# Reshaping an antibody against a Roadblock/LAMTOR2 domain

The starting design was an antibody Fv that sat against a helical surface of its target, a Roadblock/LAMTOR2 domain-containing protein from Methylovulum. All structures and binding changes here were predicted by a computational model, not observed.

Target: MYSILEDLNNACSNIEASALISTDGMVIASVLPKGMNEDTFGAVSAALNSVGIQSIRDLADGVLEQIMVKSSRNYILMTQAGEESVLTVIMKSHTELEHVISNVKNAVEKMLLVA

Starting design: VH: QVQLVQSGAEVKKPGASVKVSCKASGYTSTSDFIHWVRQAPGQGLEWMGYIFIGESKAKYNEKFKGKATMTSDTSASTAYMELSSLRSDDTAVYYCAREAYSSIFSLGYWGQGTTVTVSS VL: DIVMTQSPSTLSASVGDRVTITCKASQSVSIDVAWYQQKPGKAPKLLISDSSKLQSGVPSRFSGSGSGTEFTLTISSLQPDDFATYFCQQSFELPLTFGQGTKLEIK

Numbering runs sequentially along each chain. Antibody residues are marked heavy or light; unmarked residues are the target's.

Heavy Phe33, Tyr50 and Phe52 covered a patch formed by Ile4, Lys110, Leu113 and Val114, while heavy Phe105 lay against Asn106 and Lys110. Salt bridges joined heavy Lys59 to Glu109 and heavy Glu99 to Lys110. The light chain met Glu98, His99, Ser102, Asn106 and Glu109. Each step was compared with the parent, the best design so far.

## Step 1: heavy Y50L, light S30Y and E93Y

These three substitutions made a poorer predicted binder. Light Tyr30 reached beyond Glu98 to Ile101 and Ser102, but light Tyr93 found no lasting partner. Heavy Leu50 lost the ring's contact with Lys110, and the heavy Lys59 salt bridge opened, losses that may have outweighed the added packing.

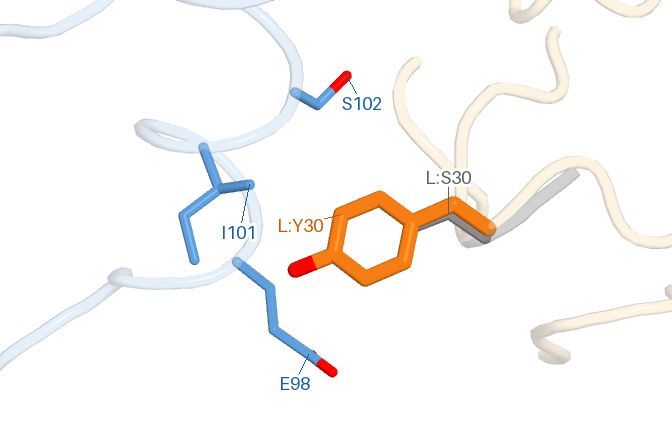
Light S30Y near Glu98, Ile101 and Ser102, with the parent overlaid on the new pose; old side chains are gray, new ones orange and target residues blue. Each close-up shows one of several predicted models, with close polar atoms joined by dashes; the text counts only contacts that most of the models share.

## Step 2: heavy A58R and F105M, light S30R

By the model, this combination was far less likely to bind. It removed the ring lying on Asn106 and Lys110 and added two positive charges. No reliable pose emerged, so the cause remained open.

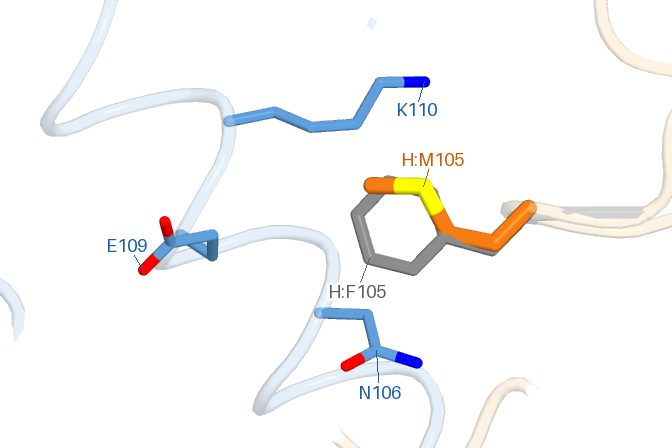
Heavy F105M, overlaid on the parent's pose, near Asn106, Glu109 and Lys110.

## Step 3: heavy Y50N, light F92Y

The modelled interaction got much weaker with this pair, and the antibody could not be placed with confidence. A small, polar asparagine would plausibly cover Lys110 and Leu113 less well than heavy Tyr50 had, though its effect was not isolated.

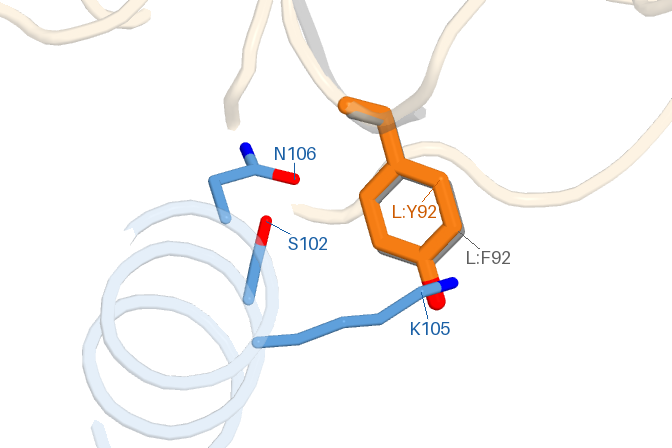
Light F92Y, overlaid on the parent's pose, near Ser102, Lys105 and Asn106.

## Step 4: heavy F52Y and Y101P, light F92Y

This set gave a better predicted binder and became the parent. Both new tyrosines preserved the old contacts: heavy Tyr52 with Val114, light Tyr92 with Ser102 and Asn106. Light Ser30 gained a hydrogen bond to the His99 backbone. Heavy Pro101 only grazed Asp7 and Asn10, but may have stiffened its loop. Light F92Y, also present in step 3, was evidently tolerable here.

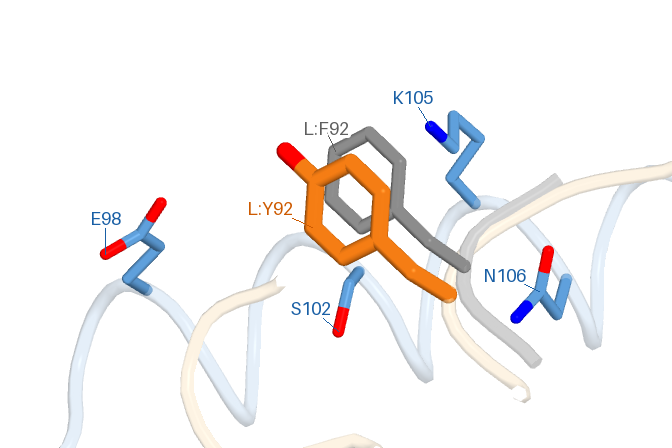
Light F92Y beside Glu98, Ser102, Lys105 and Asn106.

## Step 5: heavy A58S, light D32A

Together, these were expected to enhance affinity, and both were carried forward. Light Ala32 gave up the aspartate's hydrogen bonds to His99 and Ser102, while heavy position 58 still only brushed Leu113. Elsewhere, the heavy Ile104 backbone gained bonds to Asn103 and Asn106. Removing a charged side chain perhaps let that loop settle more favorably.

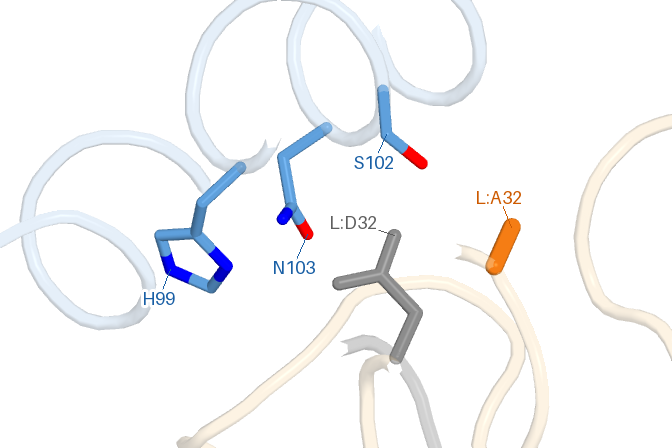
Light D32A beside His99, Ser102 and Asn103.

## Step 6: heavy F33Y and I104L

Predicted binding was essentially unchanged by these conservative swaps, so the parent stayed. Heavy Tyr33 kept Lys110 but lost Ile4 and Val114. Heavy Leu104 traded packing against Leu8 for Lys110, so gains and losses may have balanced.

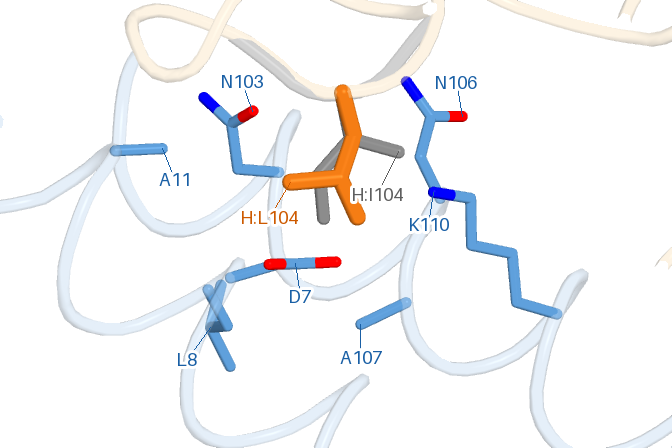
Heavy I104L among Leu8, Asn103, Asn106, Ala107 and Lys110.

## Step 7: heavy F105T, light D50E

This pair was expected to reduce affinity sharply. Where heavy Phe105 had spanned Asn106, Glu109 and Lys110, threonine reached only Asn106. Light Glu50 kept the aspartate's charge but lost its hydrogen bonds to His99 and Asn103, suggesting that length mattered. Either loss could have contributed.

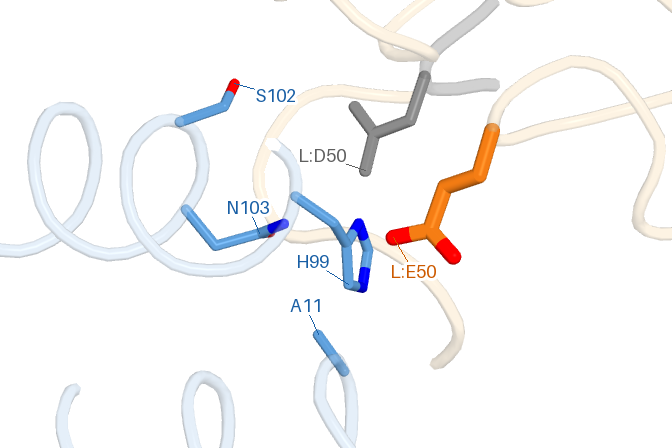
Light D50E near His99, Ser102 and Asn103.

## Step 8: heavy S29Y and G54D, light V33L

With these substitutions the modelled interaction got stronger, giving a new parent. Heavy position 29, previously at the fringe, now bonded to Asn10 through its backbone. Heavy Ser31 added packing against Ser3 and a hydrogen bond to Lys110. Heavy Asp54 and light Leu33 made no persistent target contact. A reseated first heavy loop may have helped, even though heavy Glu99 came near the like-charged Asp7.

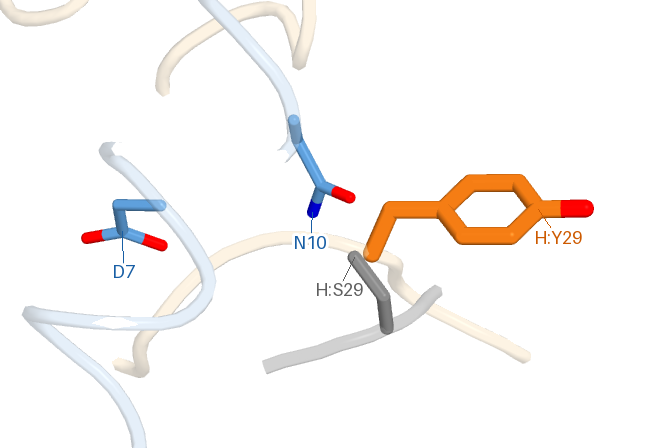
Heavy S29Y beside Asp7 and Asn10.

## Step 9: heavy Y29H, K59M and S102G

The resulting variant was less likely to bind, by the model. Heavy His29 lost the Asn10 bond, and neutral heavy Met59 could not form the salt bridge to Glu109. Heavy Gly102 gained a backbone bond to Asp7, but heavy Ser31 lost its bonds there, apparently a poor exchange.

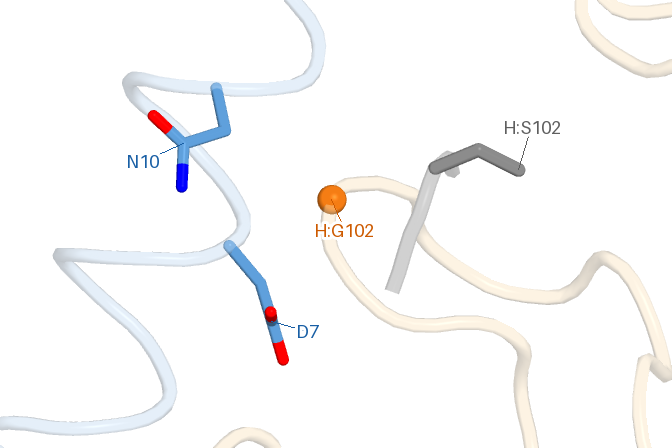
Heavy S102G near Asp7 and Asn10, with the parent overlaid on the new pose.

## Step 10: heavy S58A and F105Y

These two changes weakened the modelled interaction. Heavy Ala58 remained marginal beside Leu113. Heavy Tyr105 hydrogen-bonded to Glu109 instead of packing against it, and the heavy Lys59 salt bridge disappeared. The new hydroxyl may have competed with the lysine for that carboxylate.

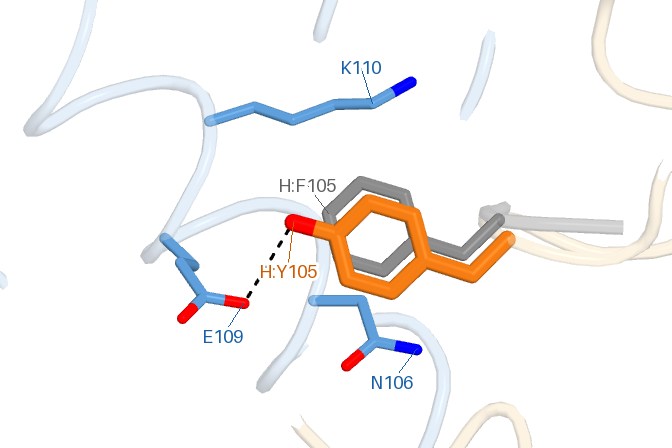
Heavy F105Y against Asn106, Glu109 and Lys110.

## Step 11: heavy S58F and S103Y, light D50R

A far poorer predicted binder came from these three larger side chains. Light Arg50 gained a salt bridge to Glu96 but lost the Asn103 bond, heavy Tyr103 settled against His99 and Asn103, and heavy Phe58 stayed peripheral. Meanwhile, heavy Tyr29 and Ser31 lost bonds to Asn10, Asp7 and Lys110. Gains at one edge may have unseated the other.

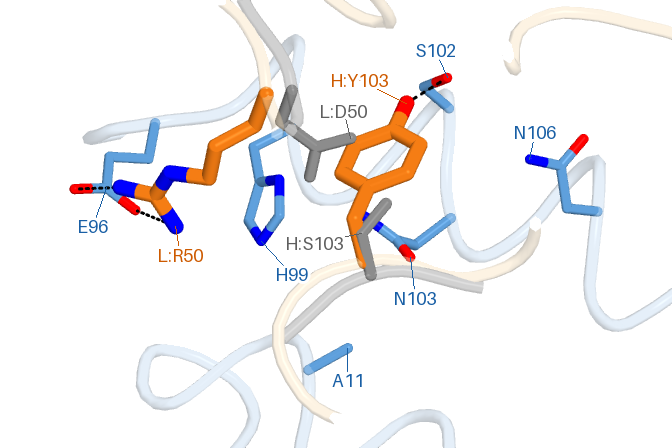
Light D50R and heavy S103Y near Glu96, His99, Ser102 and Asn103.

## Step 12: heavy Y29S and I104N

Predicted affinity fell with this pair. Heavy Ser29 bonded to Asp7 instead of Asn10. Heavy Asn104 added hydrogen bonds to Asn103 and Lys110 but surrendered the isoleucine's packing against Asp7, Ala107 and Lys110. Burying an amide costs its interactions with water, which the new bonds may not have repaid.

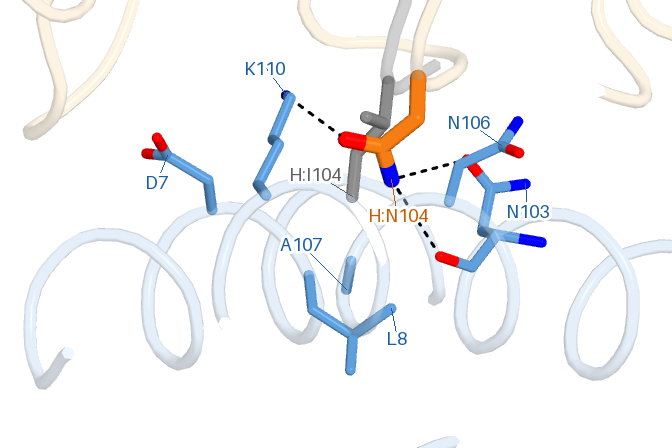
Heavy I104N among Asp7, Asn103, Asn106, Ala107 and Lys110.

## Step 13: heavy F33I, P101Y and G108A

The model made this variant much less likely to bind. Heavy Ile33 no longer reached Ile4, and heavy Tyr101 lost the proline's backbone bond with Ala11. Heavy Ala108 had no stable target contact. Since losing Ile4 had been tolerated in step 6, a disturbed third heavy loop was a plausible contributor.

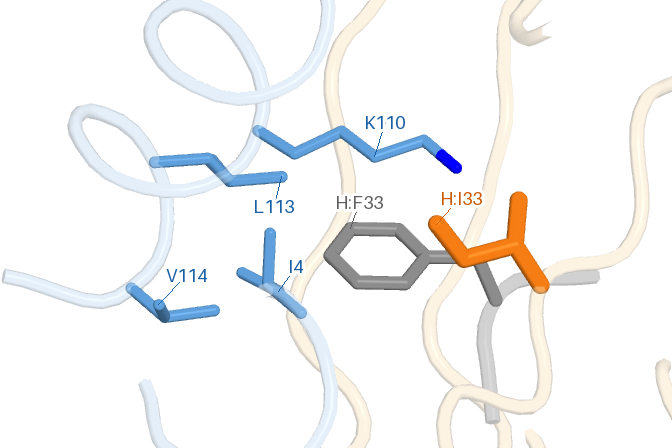
Heavy F33I facing Ile4, Lys110, Leu113 and Val114.

## Step 14: heavy S31H and F105R, light I31Y

A large drop in predicted affinity followed these substitutions. They replaced the serine bonded to Asp7 and Lys110, the ring over Asn106, Glu109 and Lys110, and the isoleucine against Glu98 and His99. Without a trustworthy pose, the contacts could not explain the drop.

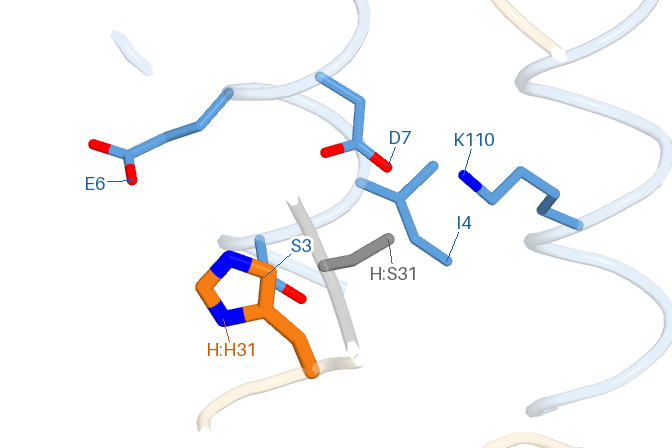
Heavy S31H, overlaid on the parent's pose, near Ser3, Asp7 and Lys110.

## Step 15: heavy S31E and S102F, light D50Y

This trio was expected to reduce affinity. Heavy Phe102 added packing against Asn10, and light Tyr50 against Ala11 and Asn103. Heavy Glu31, however, left Asp7 and Lys110 to bond with Met1 and Ser3, perhaps being too long and too negative for the serine's place.

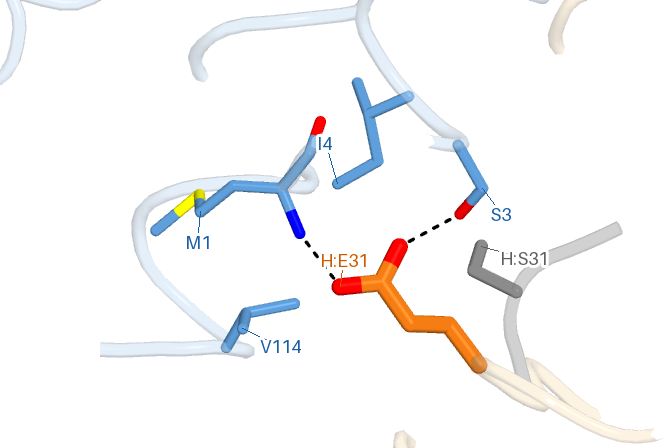
Heavy S31E near Met1, Ser3 and Ile4, with the parent overlaid on the new pose.

## Step 16: heavy S102E and S103H, light Y92F

Here the modelled interaction became far weaker. Heavy Glu102 and His103 only skimmed the target, as the serines had, and light Phe92 kept the Lys105 contacts. Heavy Tyr29 and Ser31 lost their bonds to Asn10 and Lys110, but milder setbacks had shared those losses, leaving the size of this one unexplained.

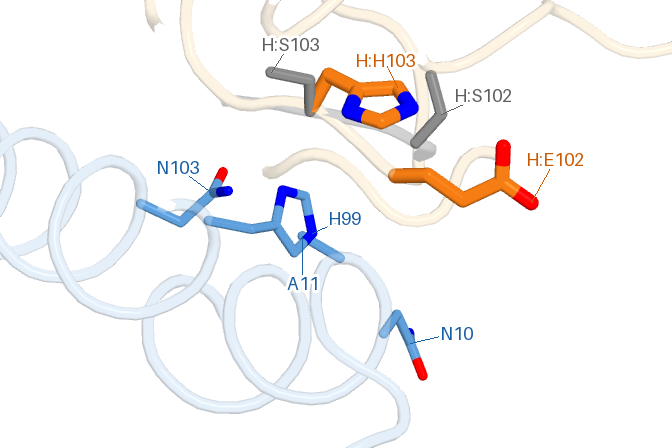
Heavy S103H and S102E near Asn10, Ala11, His99 and Asn103.

## The resulting design and what the target wants

The step 8 design was the best overall, a far better predicted binder than the start, with a confidently modelled interface. It carried heavy S29Y, F52Y, G54D, A58S and Y101P, and light D32A, V33L and F92Y.

Final design: VH: QVQLVQSGAEVKKPGASVKVSCKASGYTYTSDFIHWVRQAPGQGLEWMGYIYIDESKSKYNEKFKGKATMTSDTSASTAYMELSSLRSDDTAVYYCAREAPSSIFSLGYWGQGTTVTVSS VL: DIVMTQSPSTLSASVGDRVTITCKASQSVSIALAWYQQKPGKAPKLLISDSSKLQSGVPSRFSGSGSGTEFTLTISSLQPDDFATYFCQQSYELPLTFGQGTKLEIK

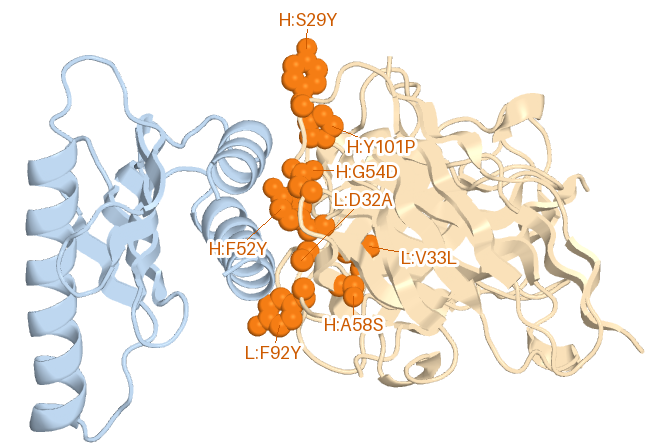
The final complex, with the target pale blue, the binder pale orange and side chains that differ from the start as orange spheres.

Because substitutions always came in groups, preferences at single positions remain inferences. The predictions favored aromatic rings at heavy 33, 50 and 52 over Ile4, Lys110, Leu113 and Val114, a branched hydrophobic residue at heavy 104, and phenylalanine at heavy 105. Around that core, they favored heavy Lys59 and Glu99 paired with the target's Glu109 and Lys110, a small polar serine at heavy 31 beside Asp7, and aspartate at light 50 for His99 and Asn103. Heavy Tyr29, heavy Pro101 and light Ala32 each accompanied a predicted gain, possibly by positioning loops.

The predictions disfavored designs that removed core rings, broke the Glu109 salt bridge or enlarged heavy Ser102 and Ser103. Above all, they argued against adding contacts at the cost of the first heavy loop's hydrogen bonds to Asp7, Asn10 and Lys110.